Antibody mutations against a DUF1801 domain-containing protein

The target was a DUF1801 domain-containing protein from a Microbacteriaceae bacterium.

Target sequence: MRKLERDEAELYFDLIPKSQAEVLLDLRARLVKLAKAEEDLIISYQLPTIRVEGKNFLAFAAWKDFYSIYLLSGRLGEFIADELTQGDLDKSTLRFAWNERVTDKTLKLLIKAKKEELAAKAR

Starting Fv, numbered sequentially along each chain (H: heavy, L: light; unprefixed residues are the target's): VH: EVQLVESGGGLMRPGGSLKLSCAASGFDIYYSSMSWVRQTPEKRLEWVAYIGEGDGDTYYADTEKGRFTISRDNAKNTLYLQLSSLKIEDTAMYYCVRSSSPLDGNLYWGQGTSVTVSS VL: DIKMTQSPSSMYASLGERVTFTCKASQDIEDYLSWFQQRPGKSPKTLIYRADDLADGVPSRFSGSGSGQDYSLTISSLEYEDMGVYFCLQQYNHHWTFGGGTKLELK

Computed backbone of the complex, before any changes:
Amino acid sequence: MRKLERDEAELYFDLIPKSQAEVLLDLRARLVKLAKAEEDLIISYQLPTIRVEGKNFLAFAAWKDFYSIYLLSGRLGEFIADELTQGDLDKSTLRFAWNERVTDKTLKLLIKAKKEELAAKAR
Amino acid sequence: EVQLVESGGGLMRPGGSLKLSCAASGFDIYYSSMSWVRQTPEKRLEWVAYIGEGDGDTYYADTEKGRFTISRDNAKNTLYLQLSSLKIEDTAMYYCVRSSSPLDGNLYWGQGTSVTVSS
Amino acid sequence: DIKMTQSPSSMYASLGERVTFTCKASQDIEDYLSWFQQRPGKSPKTLIYRADDLADGVPSRFSGSGSGQDYSLTISSLEYEDMGVYFCLQQYNHHWTFGGGTKLELK
């Protein structure tokens, strides 16, 4: 059963242009390292999804003219909006043009805010 | 600020065709996942069709079996649903629905447009 | 398809009462559950998404809870404007399925 989830993740990157796959695989690698996330991606509802401590943490996707990071939270955007220095934030979605590389500073902001949110919900 | 206004509904005979429109304002339809949902006379809500952001993939409910086509015109900021081979069971209020992401249930609903199919 | 079962199908409550709606999925839907309110003659309005995230402009007396297959919507203190039908929705996959709804009426 779980093999299908891995196969779907591999298929996702095979079905997009190589230049886009390179951007998203770089993003994945940095997220895994910075968030101490699980090494294996899952596909949740057709989106590559990073998990931390057994929970869905952040998702991301390639689109024709942009890529997105999905916060998986209705309120997280409000908490980070004033500190955010790149991307186009729309509620729970942060969008980037293909030539705009998300910085480690931005990723650390998202990761810190997301970990704090999940810790608060666990209490 | 987000507004979705459906139009194009009406009374049809079985086998007919109809094109529904949804004029969107307050956001760029290109960056949104859009759906059609219908409400039957028995008040049940049924998902009909989905189109992903960025000219993404389309998906349809099994009950439509290739009879309906979802599309959009990004320049007019308008979503469409082409209904073909209409059946009595297609009688419903049809709602245009915006999602902010594919996994996000924070849906914005239009006012609906009524489709009635009767012999 | 994932079946969504709402209970009860209708209920009566008094102003100020705490009211709880339930929704059960036929499989684990990983919190991809939303709640909508439909007032008479109006289109649906999102109340809660992702099981417990409050939608913009929705009063804090509404809250969502649950996980796995079992989810609840609570109104902490019922107000006149809360009358209507409440629906749940799973978005675990793109074959969205709605619950049958619970009608809330003033006692």
């Amino acid at each position: 059963m779980r093999k299908l989830e891995r196969d779907e993740a591999e298929l996702y990157f095979d079905l997009i242009p190589k230049s886009q796959a390179e951007v998203l695989l770089d993003l994945r690698a940095r997220l895994v390292k910075l968030a101490k996330a699980e090494e294996d991606l899952i596909i949740s509802y057709q989106l590559p999804t990073i998990r931390v401590e057994g929970k869905n943490f952040l998702a991301f996707a390639a689109w024709k003219d942009f890529y997105s990071i999905y916060l998986l939270s209705g309120r997280l955007g409000e908490f980070i909006a004033d500190e955010l220095t790149q991307g186009d934030l729309d509620k729970s979605t942060l969008r980037f043009a293909w030539n705009e590389r998300v910085t480690d500073k931005t990723l650390k902001l998202l990761i810190k805010a997301k970990k704090e949110e999940l810790a608060a919900k666990a209490r | 600020e987000v507004q979705l206004v459906e139009s194009g509904g009406g009374l049809m005979r079985p086998g007919g065709s109809l094109k529904l429109s949804c004029a969107a304002s307050g956001f760029d339809i290109y960056y949104s996942s859009m759906s059609w949902v219908r409400q039957t006379p028995e008040k049940r809500l049924e998902w009909v069709a989905y189109i992903g952001e960025g000219d993404g993939d389309t998906y349809y409910a099994d009950t439509e079996k290739g009879r309906f086509t979802i599309s959009r015109d990004n320049a007019k900021n308008t979503l469409y649903l082409q209904l073909s081979s209409l059946k009595i069971e297609d009688t419903a209020m049809y709602y245009c629905v915006r999602s902010s992401s594919p996994l996000d249930g924070n849906l914005y609903w239009g006012q609906g447009t009524s489709v009635t199919v009767s012999s | 398809d994932i079946k969504m079962t709402q209970s009860p199908s209708s209920m009566y409550a008094s102003l100020g009462e705490r009211v709880t709606f339930t929704c059960k999925a036929s499989q684990d839907i990983e919190d991809y559950l939303s709640w909508f309110q439909q007032r008479p003659g109006k289109s649906p309005k999102t109340l809660i998404y992702r099981a417990d995230d409050l939608a913009d402009g929705v009063p804090s007396r509404f809250s969502g809870s649950g996980s796995g297959q079992d989810y609840s919507l609570t109104i902490s203190s019922l107000e006149y404007e809360d009358m209507g039908v409440y629906f749940c929705l799973q978005q675990y996959n793109h074959h969205w399925t709605f619950g049958g709804g619970t009608k809330l009426e003033l006692k």

Every structure and binding outcome here was predicted by computation, and nothing was measured.

1. Mutating L:histidine 94 to asparagine left predicted affinity about level with the starting design, our initial reference. In CDR-L3, the histidine had rested against Tyr45 and Gln46, whereas the smaller amide only grazed Tyr45. That packing appeared dispensable, although a new salt bridge from L:Glu30 to Arg51 may have compensated.

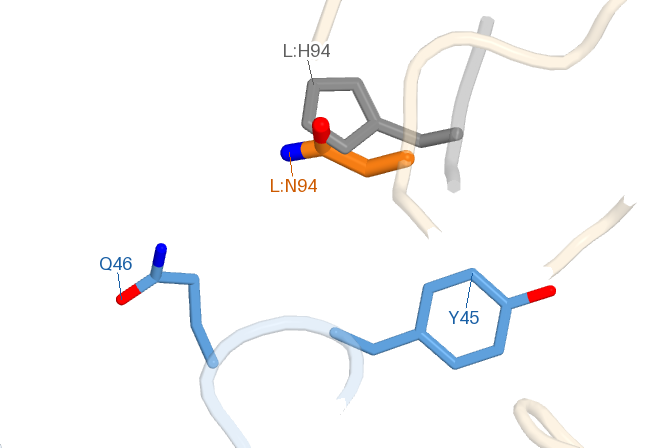
L:histidine 94 to asparagine beside Tyr45 and Gln46, with the old side chain gray, the new one orange and target residues blue. In every panel, a dashed line is a polar contact in that particular model; the discussion ignores those that don't recur across predictions.

2. A variant combining H:proline 102 to leucine, H:leucine 103 to glutamate and L:asparagine 93 to leucine greatly underperformed in silico. No reliable binding mode emerged. Both CDR-H3 residues had packed against Tyr45 and Leu47, with the proline also reaching Tyr70 and the leucine Leu72; L:Asn93 had only brushed Tyr45. Losing proline's rigidity or putting charge on this hydrophobic patch could each have been responsible.

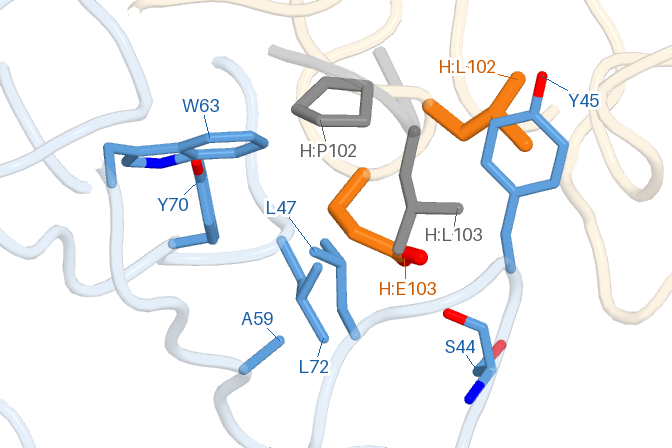
H:proline 102 to leucine and H:leucine 103 to glutamate, superposed on the reference near Tyr45, Leu47, Tyr70 and Leu72.

3. With H:tyrosine 30 to lysine, predicted affinity was essentially unchanged. This CDR-H1 tyrosine had hydrogen-bonded to Asp65 and lain against both it and Phe66. Lysine found no stable partner despite the nearby acid, and the antibody shifted, perhaps offsetting the loss.

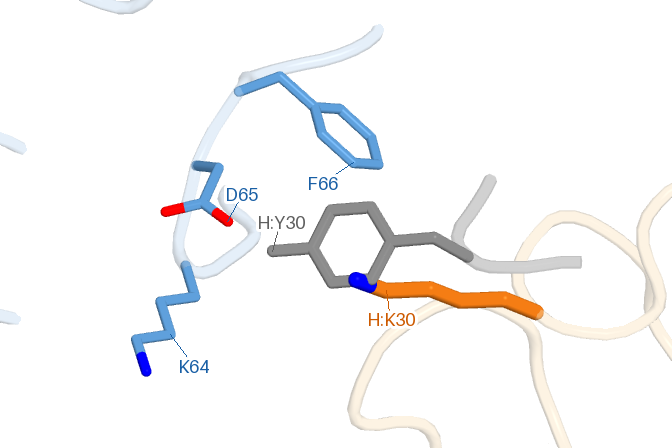
H:tyrosine 30 to lysine near Lys64, Asp65 and Phe66.

4. Together, H:serine 100 to threonine, L:leucine 54 to methionine and L:aspartate 56 to arginine made little difference in silico. Threonine traded a backbone hydrogen bond with Thr93 for packing against Lys91, while methionine scarcely reached Arg75. The CDR-L2 arginine turned an unfavorable approach to Glu78 into a salt bridge but gave up the one to Lys91. Gains and losses may have cancelled.

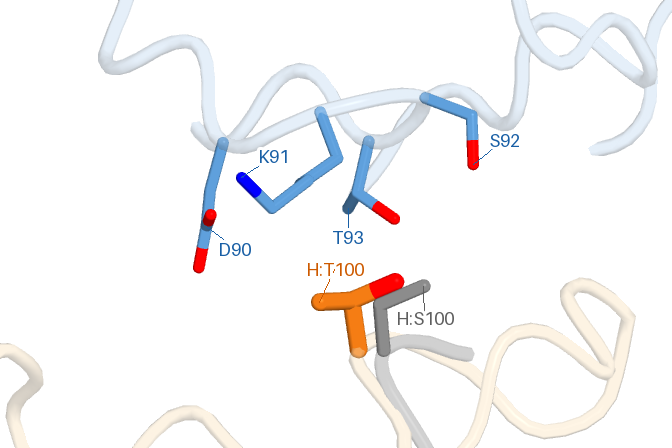
H:serine 100 to threonine beside Asp90, Lys91, Ser92 and Thr93.

5. Changing L:aspartate 53 to serine neither raised nor lowered predicted affinity appreciably. The neutral side chain lost the CDR-L2 salt bridge to Lys121, and L:Arg50 now approached that like charge. This ion pair seemed expendable, possibly because neighboring L:Asp52 also engaged the lysine.

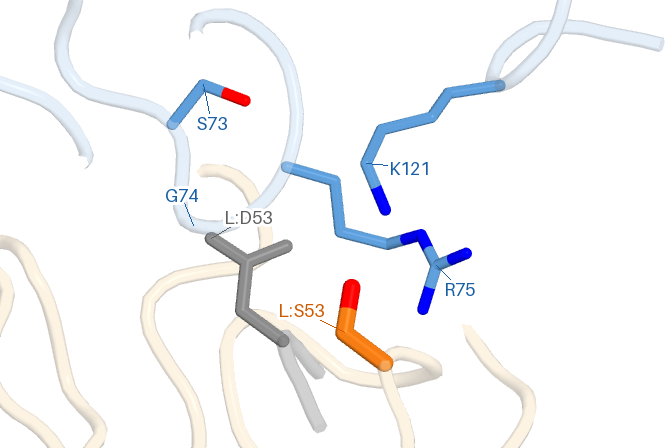
L:aspartate 53 to serine near Arg75 and Lys121.

6. The H:tyrosine 59 to valine variant matched the reference in silico. From CDR-H2, tyrosine had both packed against and hydrogen-bonded to Gln46. The short valine held neither contact, suggesting that they contributed little.

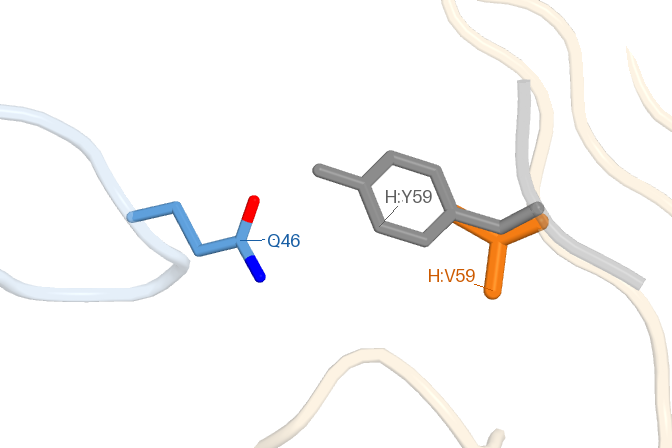
H:tyrosine 59 to valine beside Gln46.

7. On mutating H:tyrosine 31 to aspartate, predicted affinity decreased sharply. The CDR-H1 ring had lain against Phe66 and Arg95, and without it the complex could not be modelled with confidence. A carboxylate might look a natural partner for arginine, but this site apparently needed a broad nonpolar surface.

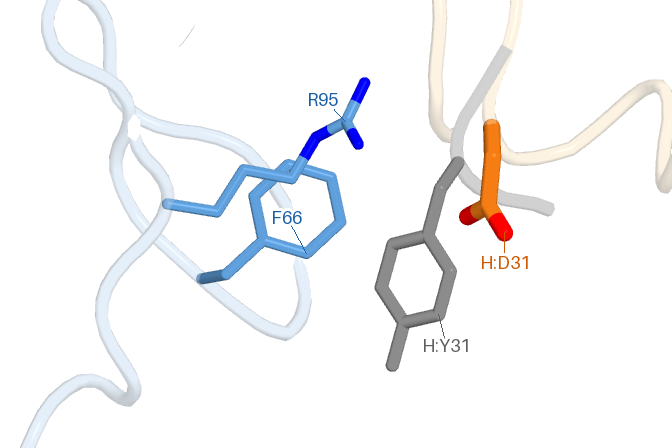
H:tyrosine 31 to aspartate near Phe66 and Arg95.

8. Pairing H:glutamate 53 to arginine with H:serine 101 to isoleucine caused a large decrease in predicted affinity. The CDR-H2 glutamate had hydrogen-bonded to Trp63 and Tyr70, and the serine had sat against Tyr70. The variant's placement was uncertain, and charge reversal could not be separated from added bulk as the cause.

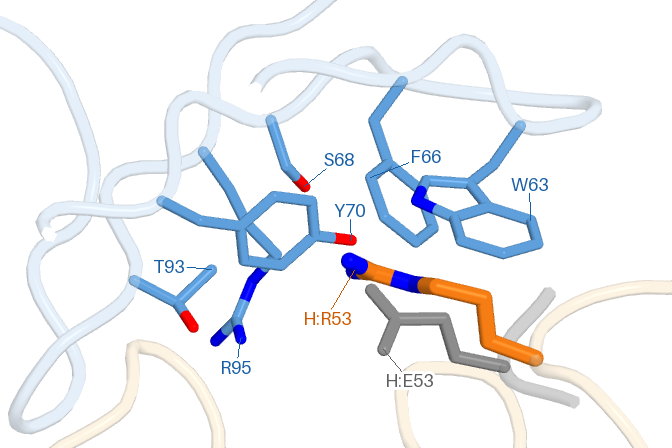
H:glutamate 53 to arginine, superposed on the reference among Trp63, Ser68, Tyr70 and Arg95.

9. Lengthening L:aspartate 52 to glutamate had no clear effect in silico. The charge was preserved, yet the salt bridge to Lys121 dwindled to a marginal contact, while L:Glu30 picked up Lys3 and Arg51. Again, one bridge to Lys121 seemed expendable, and the starting design remained the reference.

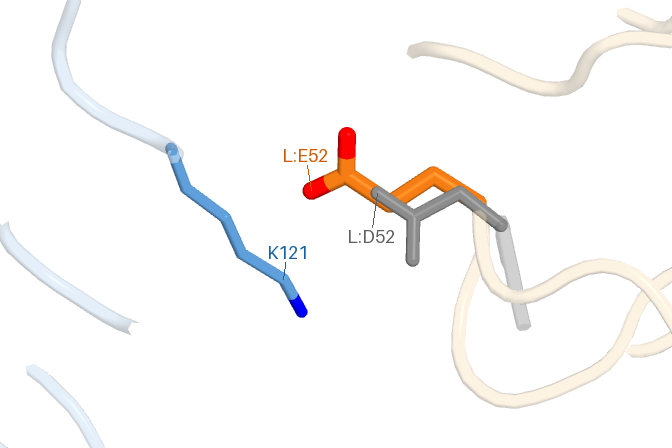
L:aspartate 52 to glutamate beside Lys121.

10. Alone, H:glutamate 53 to lysine underperformed by a wide margin in silico. As with the arginine variant, no dependable docking was found. Lysine cannot accept the hydrogen bonds that Trp63 and Tyr70 had offered the carboxylate, and it would bring positive charge near Arg95. Charge reversal here thus probably sufficed to explain variant 8.

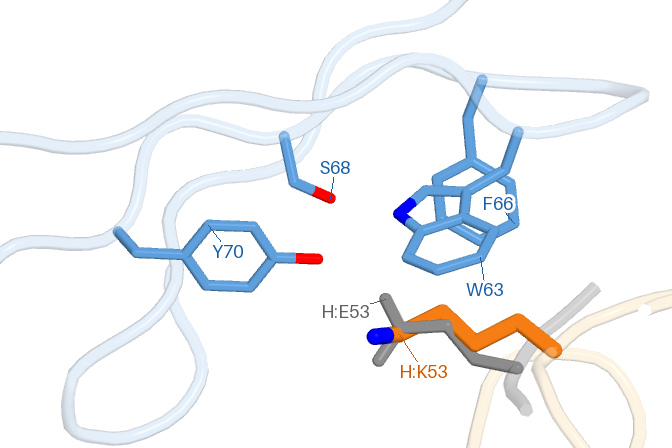
H:glutamate 53 to lysine, superposed on the reference near Trp63, Phe66, Ser68 and Tyr70.

11. The variant carrying H:tyrosine 31 to phenylalanine and H:serine 101 to glycine outperformed in silico and became the reference. Phenylalanine kept the ring against Phe66 and Arg95 and added a backbone hydrogen bond to the latter. Glycine left Tyr70 and lightly touched Ser92 and Thr93. As the antibody shifted, H:Glu53 gained contact with Phe66 and a hydrogen bond to Ser68, while L:Tyr32 lost its bonds to Ser44 and Asn56. Trimming these side chains may have let the heavy chain seat better, though neither mutation was tested alone.

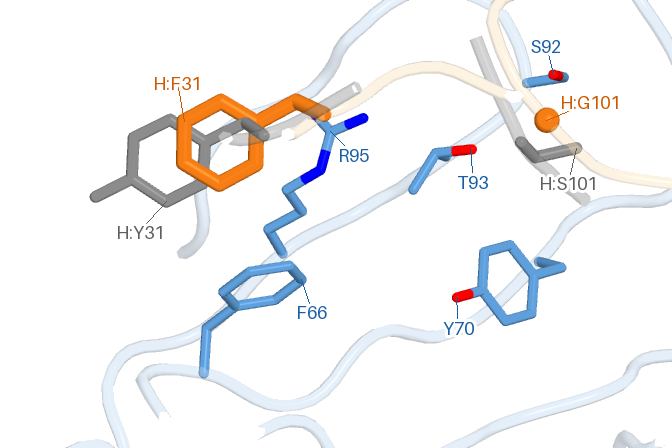
H:tyrosine 31 to phenylalanine and H:serine 101 to glycine, with Phe66, Tyr70, Ser92, Thr93 and Arg95.

12. Introducing H:glycine 54 to tyrosine with H:proline 102 to valine decreased predicted affinity severely. Glycine had just reached Phe66, while proline had nestled against Tyr45, Leu47 and Tyr70. With no trustworthy model of the complex, crowding in CDR-H2 and a changed CDR-H3 conformation were both plausible causes.

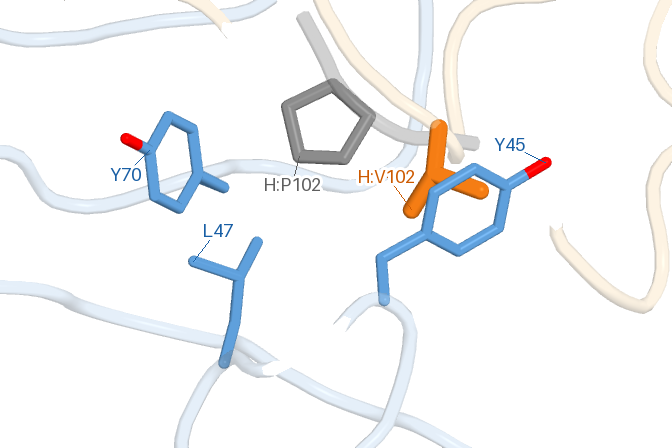
H:proline 102 to valine, superposed on the reference near Tyr45, Leu47 and Tyr70.

13. After H:tyrosine 30 to phenylalanine, predicted affinity decreased. The ring stayed against Phe66 but lacked the hydroxyl that bonded to Asp65. Elsewhere, H:Asp55 lost its hydrogen bond to the Lys64 backbone and L:Asp56 its bridge to Lys91. Since lysine had been tolerated earlier, the hydroxyl may have mattered only in the newer binding arrangement.

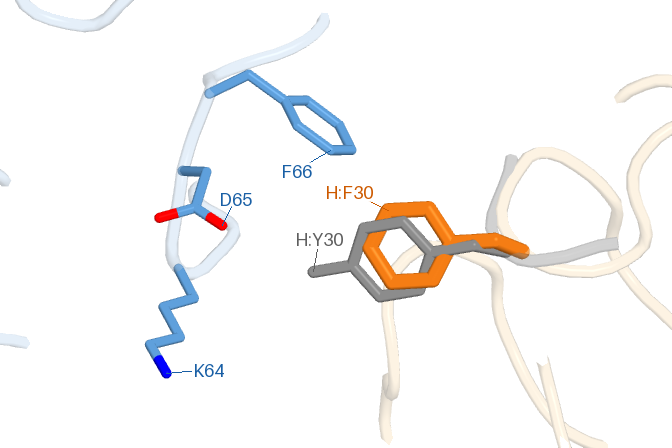
H:tyrosine 30 to phenylalanine near Lys64, Asp65 and Phe66.

14. Mutating H:aspartate 57 to methionine increased predicted affinity, giving a new reference. Aspartate had made only glancing contact with Gln46, whereas methionine extended from CDR-H2 to lie against Trp63. A flexible nonpolar chain probably suited the indole better than a short acid. L:Glu30 also gained a hydrogen bond to the Asn56 backbone, and L:Tyr32 met Leu72.

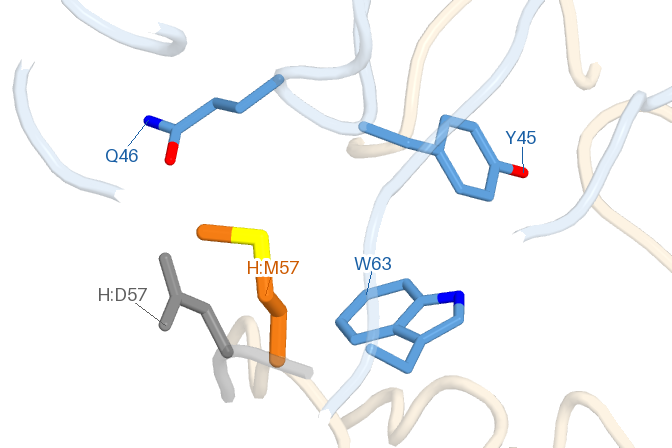
H:aspartate 57 to methionine near Tyr45, Gln46 and Trp63.

15. Combining H:tyrosine 59 to isoleucine, L:aspartate 56 to glycine and L:asparagine 93 to tyrosine outperformed the reference in silico, and all three were carried forward. Isoleucine preserved packing against Tyr45 and Gln46 without the hydrogen bond to the Tyr45 backbone. Glycine removed a negative charge near Glu78, and L:Tyr93 only skimmed Tyr45, where asparagine had rested on Ser44. Relief of repulsion and a new bridge from L:Arg50 to Glu117 may have helped, but no single mutation could be credited.

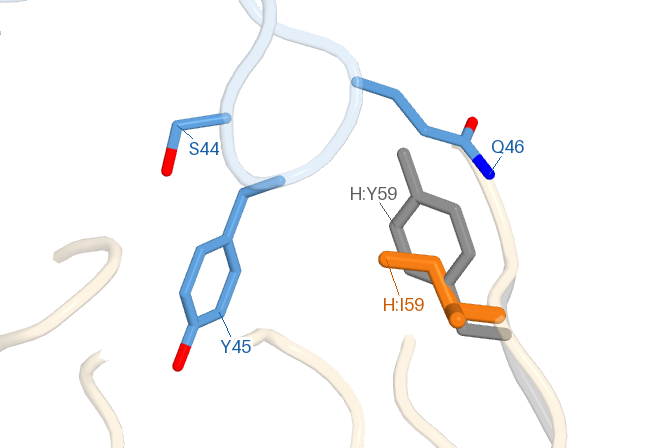
H:tyrosine 59 to isoleucine beside Ser44, Tyr45 and Gln46.

16. With H:phenylalanine 31 to leucine and H:proline 102 to isoleucine, predicted affinity decreased steeply. Both replacements kept their predecessors' partners, so the local contacts did not explain it. Elsewhere, H:Arg98 lost its salt bridge to Asp90, H:Ser100 left that residue, and H:Asp55 left Trp63. Ring shape at either position may have helped organize the loops.

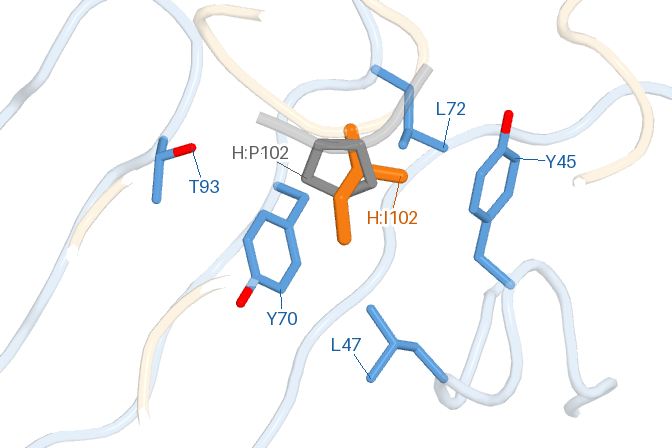
H:proline 102 to isoleucine among Tyr45, Leu47, Tyr70 and Leu72.

Variant 15 was the best overall, far outperforming the start in silico with a confidently modelled interface. It carried H:Phe31, H:Met57, H:Ile59, H:Gly101, L:Gly56 and L:Tyr93.

Final sequence: VH: EVQLVESGGGLMRPGGSLKLSCAASGFDIYFSSMSWVRQTPEKRLEWVAYIGEGDGMTIYADTEKGRFTISRDNAKNTLYLQLSSLKIEDTAMYYCVRSSGPLDGNLYWGQGTSVTVSS VL: DIKMTQSPSSMYASLGERVTFTCKASQDIEDYLSWFQQRPGKSPKTLIYRADDLAGGVPSRFSGSGSGQDYSLTISSLEYEDMGVYFCLQQYYHHWTFGGGTKLELK

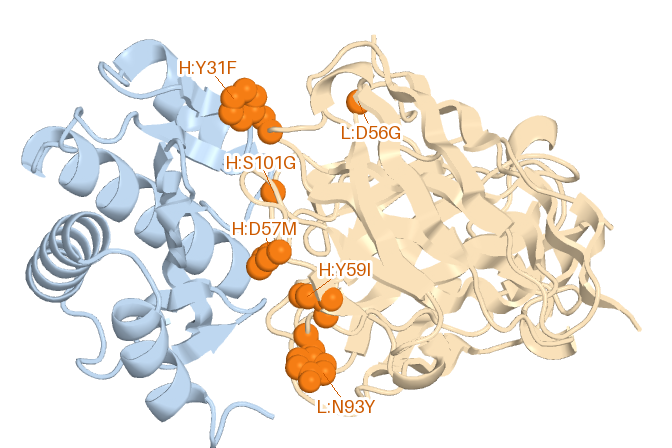
The final complex, with the target pale blue, the antibody pale orange and side chains that differ from the start as orange spheres.

The predictions favored a binder anchored by its heavy chain. That meant an aromatic ring at H:31 against Phe66 and Arg95, a carboxylate at H:53 engaging Trp63, Ser68, Tyr70 and Arg95, and a flexible nonpolar side chain at H:57 against Trp63. H:Pro102 and H:Leu103 covered the hydrophobic patch of Tyr45, Leu47, Tyr70 and Leu72. In the final arrangement, H:Tyr30 supplied a hydroxyl for Asp65, and H:Arg98 paired with Asp90. H:59 and the light-chain positions facing Lys121 were more forgiving.

The models argued against positive charge at H:53, aspartate at H:31 and phenylalanine at H:30. They also counseled keeping H:Pro102, since every variant replacing it fared far worse, although always in the company of other mutations.